# Antibody Fv designs against a peptidase C39-like domain-containing protein

Target, a peptidase C39-like domain-containing protein from Alphaproteobacteria: MTALRFSLADVEVAHDKWGANCGPAALAAVCGLTLDQVRSHLNGFTAKGYTNPTMMFRALDSLGVAWQRRSDSRWPDHGLARIQWEGPWTAPGVPIRARYRHTHWVGSWHSSRNGVGIFDVNAMNSGGWIALRDWERITVPWILQECVPRASGTWHITHAIEVP

Starting Fv, with heavy (HC) and light (LC) chains each numbered sequentially: VH: QVQLVQSGAEVQKPGASVKVSCKASGYTFTKNAINWVRQATGQGLEWMGWMLPINGVAGYAQKFQGRVTLTRNTSISTAYMELTSLRSEDTAVYYCATTDRSLEPRERPFAYWGQGTLVTVSS VL: DIQLTQSPSSLSASVGDSVTITCRASQGISSRLAWYQQRPGKVPEVLIYAASNLQSGVPSRFSGSGSGTDFTLTISSLQPEDVATYYCQKSGGYFYTFGQGTRLEIK

The predicted pose of the binder on its target:
């Protein structure tokens, strides 16, 4: 697990300056980079305000970072995970594009002693990296209440990306 | 009109518990977090924690972890703060508060406050 | 956790004066700071959010400025009703914190 190269202060400034959010922050955390360093590899982010999976894959390639998408939905040993928040937009028969606004990027790291750790930009007051249990019990409910109106309360991993 | 109406003043002995209620009206109760703040006489404001009415999950300031429990009853739009193992320094006015969701989550101050509940802890 | 330190702890000024109160954050918080007024015997009320935005209904003699770690609340042309304790707060996000307060009195 790479120590963060950015602080809560850096996140606040980057958010105000160019809209940095969960995608850029997770990429920076996993790759051991500053927010400014990942910004230049996320071309189109400033105009869009989001990071889709294609943009994330291209950023990893542009950084020269080895990566492999997992074929299952398990947490990466070290890498990135894209979370789908569930709700009316994930109901049967709803067009898949309706889901794109309700996704989230995190980092994950697995230690044989401590289990899965999650980086979430919303946890920067706690250092960014938190235990999976705390992420599931506290951080996720807070995100859904505050940021995802009409969320059902469940979620799943859509992309799990190993970054050795 | 958003309103938060709290239960009345309480007098308790050291070691006891107190439970303060906060009834919300004028908005959809499950859509806003409820925050709790206390203020000892002549002292500053201390944030205690938030509670999410939709599912009852709560987060606590470190100082209060283990002694405070934040809960709710959605059928009557009421939040609760329970503080256990009371000490004389817990004598304070306890407030519930909520935010204005029209602002971004990173900018939300406590826009709406209950009237406060005085809890006095004395032997 | 983020700590907020206000200065001064108290001050005394005359009607018509301009006063400033500062708030220093232990870490950069960009503009995520709110100011509250608590008049004697009343509940706290928002004055300023996001460092510099006036809350609806707040008189224009109140203004906020700053970003990062250093923030200022200014009250121009002090009025008798401005007797209060003023608090800064790191607003929004996952956890909140308040400054210790600044008591303002009228001479």
């Amino acid at each position: 697990m790479t120590a963060l190269r950015f602080s809560l202060a850096d996140v606040e400034v980057a958010h105000d300056k160019w809209g940095a959010n969960c995608g850029p922050a997770a990429l920076a955390a996993v790759c051991g980079l500053t927010l400014d360093q990942v910004r230049s590899h996320l071309n189109g982010f400033t105009a869009k305000g989001y990071t889709n999976p294609t943009m994330m894959f291209r950023a990893l390639d542009s950084l020269g970072v080895a990566w492999q998408r997992r074929s299952d939905s398990r947490w990466p040993d070290h890498g990135l995970a894209r979370i789908q928040w569930e709700g009316p937009w994930t109901a049967p028969g709803v067009p898949i594009r309706a889901r794109y606004r309700h996704t989230h990027w995190v980092g994950s790291w697995h230690s044989s002693r401590n289990g899965v750790g999650i980086f979430d930009v919303n946890a920067m007051n706690s250092g960014g990296w938190i235990a999976l249990r705390d992420w599931e019990r506290i951080t996720v409910p807070w995100i859904l209440q505050e940021c995802v109106p009409r969320a059902s309360g469940t979620w799943h991993i859509t992309h799990a990306i190993e970054v050795p | 009109q958003v309103q938060l109406v709290q239960s009345g003043a309480e007098v308790q002995k050291p070691g006891a518990s107190v439970k303060v209620s906060c009834k919300a009206s004028g908005y959809t109760f499950t859509k806003n977090a409820i925050n709790w703040v206390r203020q000892a006489t002549g002292q500053g404001l201390e944030w205690m924690g938030w509670m999410l009415p939709i599912n009852g999950v709560a987060g606590y300031a470190q100082k209060f972890q283990g002694r405070v429990t934040l809960t709710r009853n959605t059928s009557i739009s009421t939040a609760y703060m329970e503080l256990t193992s009371l000490r004389s320094e817990d004598t304070a006015v306890y407030y519930c508060a909520t935010t204005d969701r029209s602002l971004e989550p990173r900018e939300r101050p406590f826009a709406y406050w209950g009237q406060g509940t005085l809890v006095t802890v004395s032997s | 956790d983020i700590q907020l330190t206000q200065s001064p702890s108290s001050l005394s000024a005359s009607v018509g004066d301009s006063v400033t109160i500062t708030c220093r954050a232990s870490q950069g918080i960009s503009s995520r700071l709110a100011w509250y007024q608590q008049r004697p015997g009343k509940v706290p009320e928002v004055l300023i959010y996001a460092a510099s935005n006036l809350q609806s209904g707040v008189p224009s003699r109140f203004s906020g400025s700053g970003s990062g770690t250093d923030f200022t609340l200014t009250i121009s042309s002090l009025q008798p009703e401005d007797v209060a304790t003023y608090y800064c707060q790191k607003s929004g996000g996952y956890f909140y914190t308040f400054g210790q307060g600044t008591r303002l009195e009228i001479k």

All structures and binding outcomes here are computed predictions, not measurements.

## CDR-H3 and CDR-L1

The first design makes HC R108H in CDR-H3, where arginine forms a salt bridge with target E146 and hydrogen-bonds to its backbone. Checked in silico against the starting template, it looks like a large downgrade. The complex cannot be modelled reliably. Histidine, shorter and mostly uncharged, probably cannot supply either interaction.

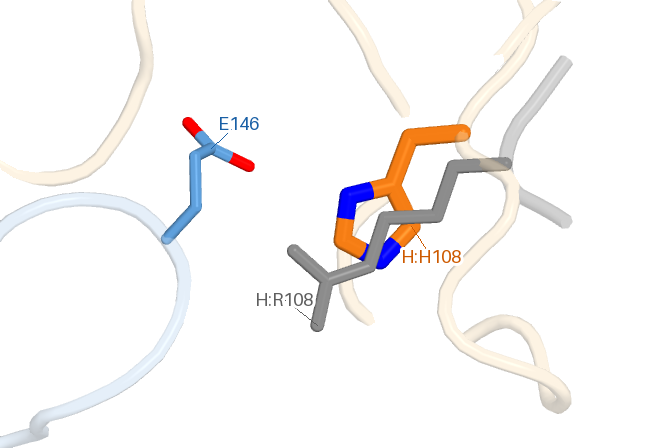
HC R108H beside target E146, with the old side chain in gray, the new one in orange and the target in blue. In every panel, a dashed line is a polar contact in that particular model; only those that persist from model to model count as bonds in the text.

LC I29V shortens a CDR-L1 residue that only grazes target E12. Predicted binding is essentially unaffected, and the template stays. Valine grazes E12 too, and although LC F95 gains contact with target N125, the lost methyl group seems to matter little.

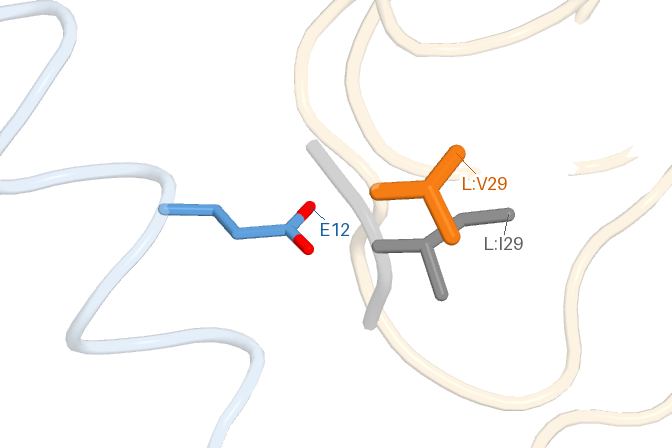
LC I29V near target E12.

## CDR-H2 and other loops

HC L52I alters a CDR-H2 leucine that rests against target P141 and Q145. The predicted effect on binding, judged against the template, is a large reduction, with no dependable binding geometry. Isoleucine is similarly hydrophobic but branches closer to the backbone, which suggests that shape matters against this helix.

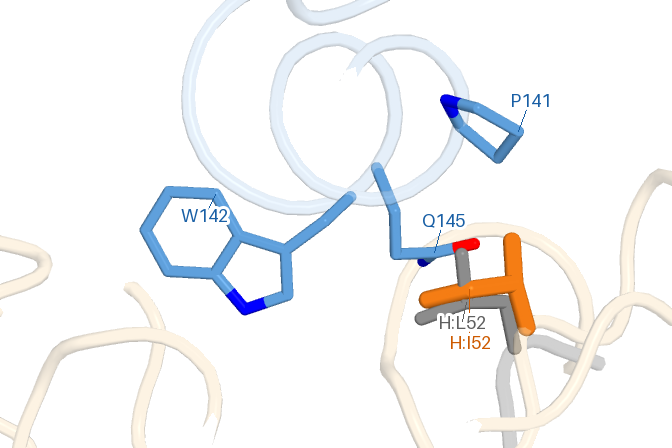
HC L52I with target P141, W142 and Q145.

The next design combines HC P105L, HC R108G and LC I29A, whose original residues respectively lie against target C147, bind E146 and brush E12. In silico, this looks like a downgrade, and the Fv's placement is uncertain. Losing the E146 salt bridge is a plausible cause, as with histidine, but the three changes cannot be separated.

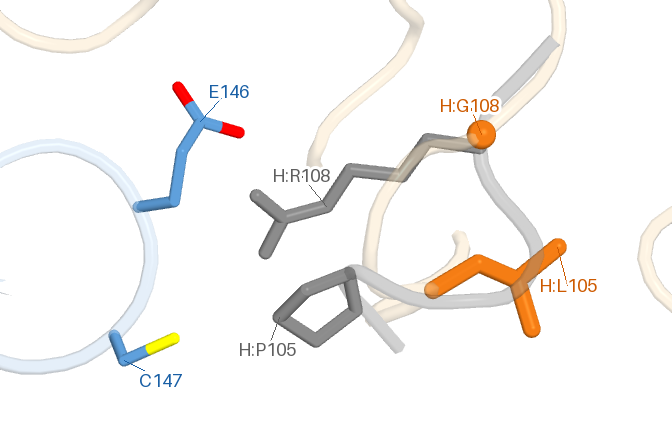
HC P105L and R108G, overlaid on the template's pose, with target E146 and C147.

HC L52P returns to the leucine against target P141 and Q145. Here, predicted binding suffers badly, and no trustworthy complex emerges. Proline probably lacks leucine's reach and may also distort the loop.

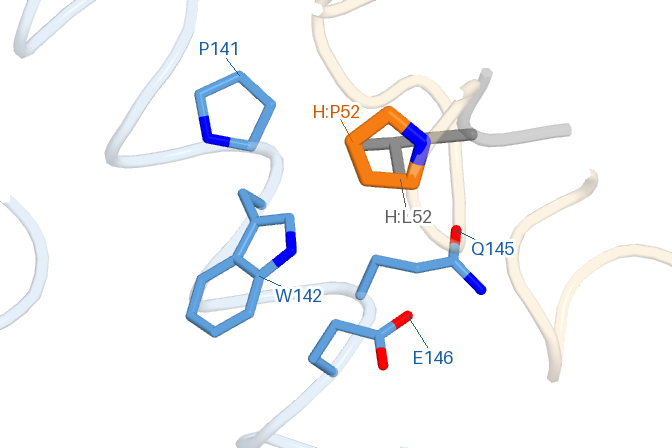
HC L52P, overlaid on the template's pose, with target P141, W142 and L144–E146.

HC L52F replaces the same leucine, alongside HC E104S and LC Q55H at positions with no consistent target contact. Their computed effect on binding is a large reduction, leaving the pose unresolved. An aromatic ring may fit the leucine's site poorly, although the other changes could contribute.

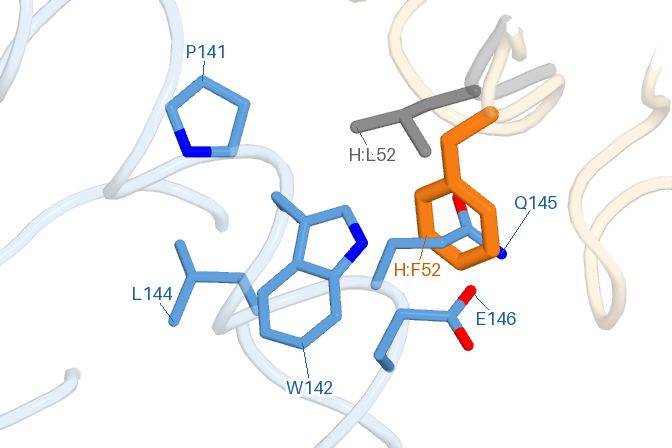
HC L52F, overlaid on the template's pose, with target P141, W142 and L144–E146.

## CDR-L3 and the HC loops

Another design joins HC R101K with LC G93I and F95Y in CDR-L3. In the template, HC R101 hydrogen-bonds to the backbone of target Q145, the LC G93 backbone bonds to target W142, and LC F95 skims target N125 and S126. The computational check indicates an upgrade, and this becomes the template. Lysine keeps the Q145 bond, isoleucine trades glycine's bond for packing with target N122 and W142, and tyrosine settles against N125. HC L52 also gains contact with W142. The added packing may explain the gain, but no single change can be credited.

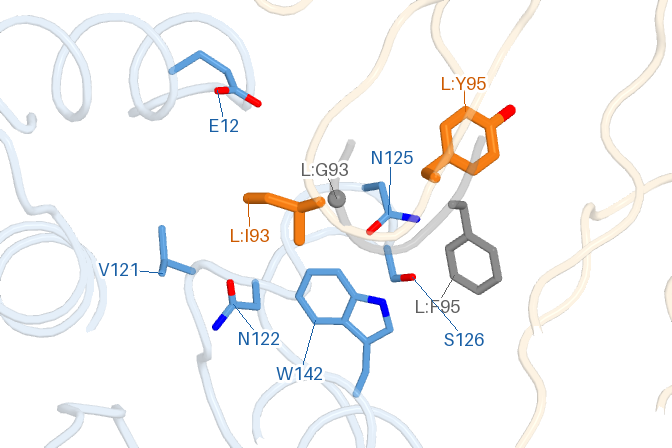
LC G93I and F95Y with target E12, V121, N122, N125, S126 and W142.

HC A33L, HC L52I and LC S30R come next. The CDR-H1 alanine lightly contacts target Q145 and E146, the leucine meets P141, W142 and Q145, and the CDR-L1 serine touches E12 and hydrogen-bonds to D16. With this trio, modelled binding suffers severely, and the complex is poorly defined. HC L52I was damaging alone and could account for the loss, so little follows about the other two.

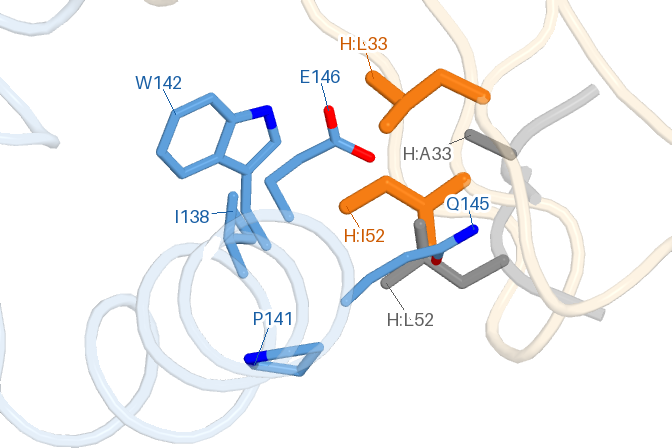
HC L52I and A33L with target I138, P141, W142, Q145 and E146.

HC L52M is paired with LC Y94N, which replaces a tyrosine that contacts target N122 and W142 and hydrogen-bonds to T139. Relative to the template, the predicted effect is a large reduction in binding, without a credible pose. Flexible methionine may not reproduce leucine's fit, and asparagine gives up an aromatic surface; either could be responsible.

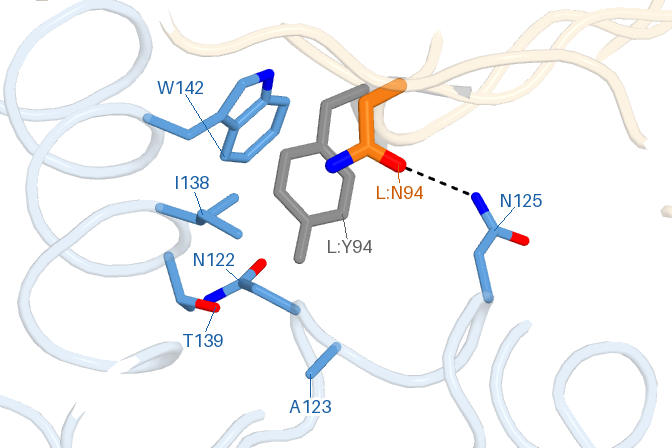
LC Y94N with target N122, A123, N125, I138, T139 and W142.

HC P53I changes a CDR-H2 proline in marginal contact with target Q145. Evaluated in silico, it looks like a major downgrade, and the Fv has no reliable placement. So slight a contact does not explain this; proline may hold the loop in a shape that positions HC L52.

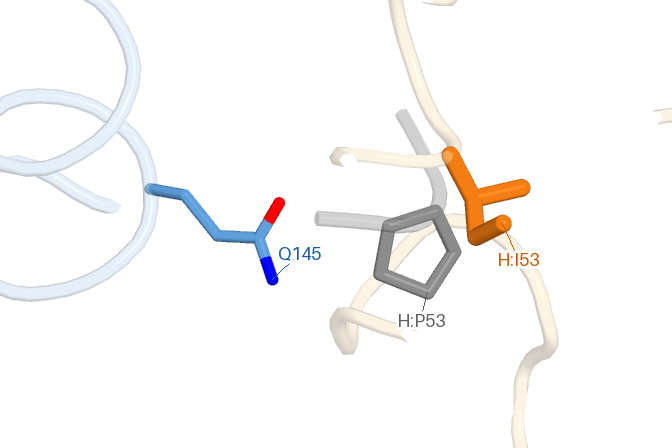
HC P53I near target Q145.

HC K101D replaces the lysine bonded to the backbone of target Q145. For this change, predicted binding suffers greatly, and the docking is indeterminate. Arginine and lysine are both long, positive hydrogen-bond donors. Aspartate is short, cannot donate to a backbone carbonyl, and may be repelled by target E146.

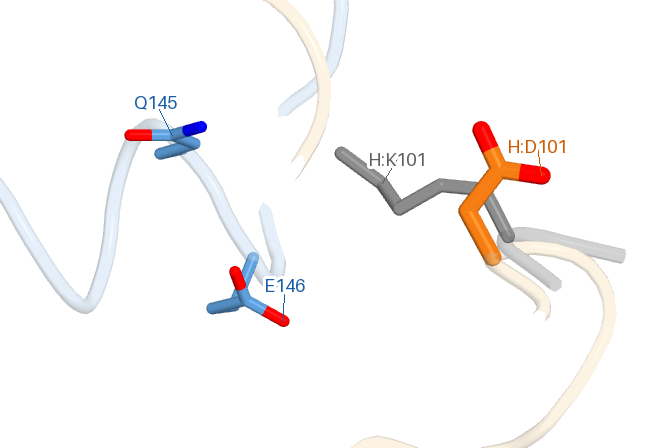
HC K101D with target Q145 and E146.

## CDR-L1 and the target's N-terminal helix

LC G28Y adds a side chain where glycine just reaches target A9. Its predicted effect on binding is an improvement, and the design becomes the template. Tyrosine lies along target A9, E12, V13 and D16 and hydrogen-bonds to D16, while HC V57 gains contact with target I138. Covering this helix face apparently outweighs two losses: the LC I2 contact with target L8 and the LC R32 salt bridge to D16.

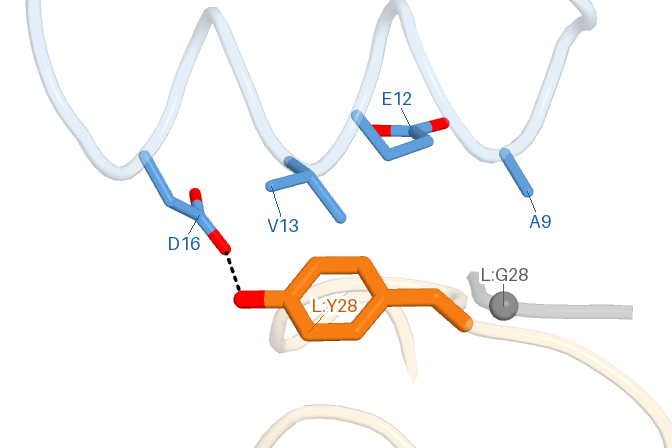
LC G28Y with target A9, E12, V13 and D16.

LC S30N changes the nearby serine, which hydrogen-bonds to target D16. Checked computationally, it looks like a downgrade and is not kept. Asparagine still touches D16 but loses the bond, suggesting that the small hydroxyl is better placed for this carboxylate.

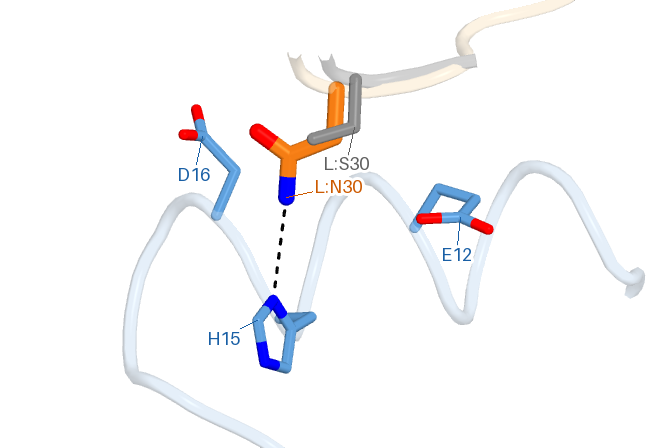
LC S30N with target E12, H15 and D16.

## Loops facing the two target helices

HC A33L is now combined with the reversion LC I93G. The alanine only brushes target Q145 and E146, while the isoleucine contacts target N122 and W142 and makes a backbone hydrogen bond to N125. With this pair, predicted binding improves, and both changes enter the template. Leucine nestles against W142 and E146, whereas glycine retains only faint contact with W142. Leucine plausibly fills space that alanine left open, though neither change is tested alone. Its earlier poor showing probably reflects the accompanying changes.

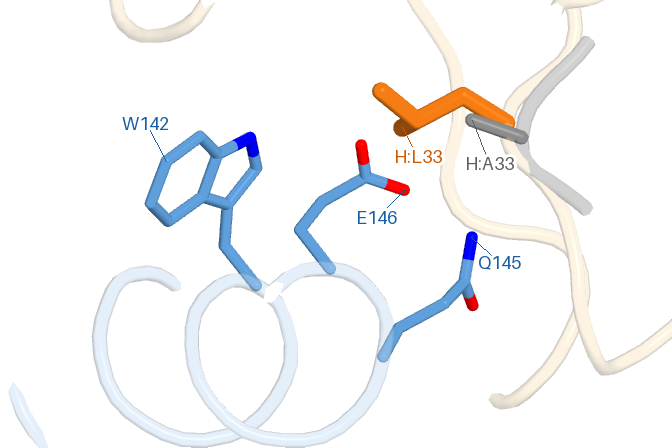
HC A33L with target W142, Q145 and E146.

HC R106I and LC R32P replace two arginines: the first lies against target H15 and hydrogen-bonds to it, and the second contacts target E12 and forms a salt bridge with it. Against the template, the modelled effect is a large reduction in binding. Isoleucine scarcely reaches H15, proline makes no lasting contact, and LC S30 loses its bond to target D16. New contacts (HC P105 with target E146, LC I2 with L8, LC Q27 with A9) apparently cannot replace these polar interactions.

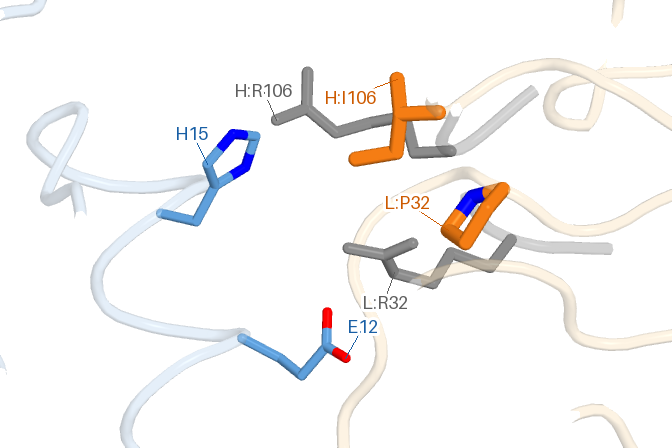
HC R106I and LC R32P with target E12 and H15.

## What the target wants

The best design carries HC A33L and R101K with LC G28Y and F95Y. It has a confidently modelled interface and is predicted to bind far better than the start.

Final sequence: VH: QVQLVQSGAEVQKPGASVKVSCKASGYTFTKNLINWVRQATGQGLEWMGWMLPINGVAGYAQKFQGRVTLTRNTSISTAYMELTSLRSEDTAVYYCATTDKSLEPRERPFAYWGQGTLVTVSS VL: DIQLTQSPSSLSASVGDSVTITCRASQYISSRLAWYQQRPGKVPEVLIYAASNLQSGVPSRFSGSGSGTDFTLTISSLQPEDVATYYCQKSGGYYYTFGQGTRLEIK

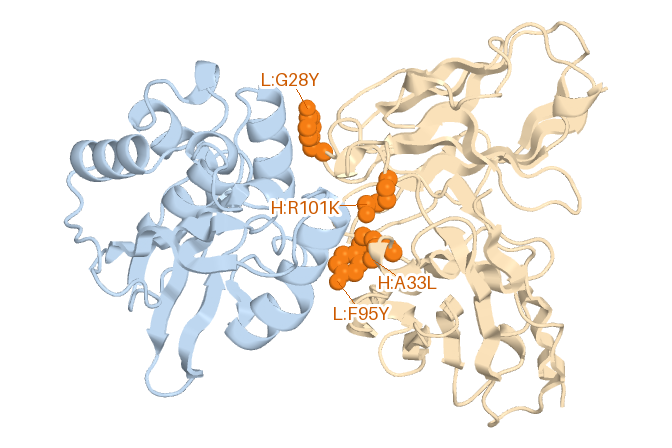
The final complex, with the target in pale blue, the Fv in pale orange and side chains that differ from the start as orange spheres.

Along target P141–C147, the predictions favor closely fitted aliphatic side chains flanked by positive donors: leucine at HC 52 and probably HC 33 beside W142, lysine or arginine at HC 101 for the Q145 backbone, and arginine at HC 108 for E146. HC W50 and P105 add contact with target W142 and C147.

On the acidic helix spanning target E12–D16, they favor tyrosine at LC 28, serine at LC 30, and retaining the arginines at LC 32 and HC 106. Tyrosines at LC 94 and 95 cover the target's N122–N125 loop, although their individual contributions are untested.

The predictions argue against replacing HC L52, even conservatively, or its neighbor HC P53. They also disfavor an acidic residue at HC 101 and changes that remove the salt bridges and hydrogen bonds anchoring either helix.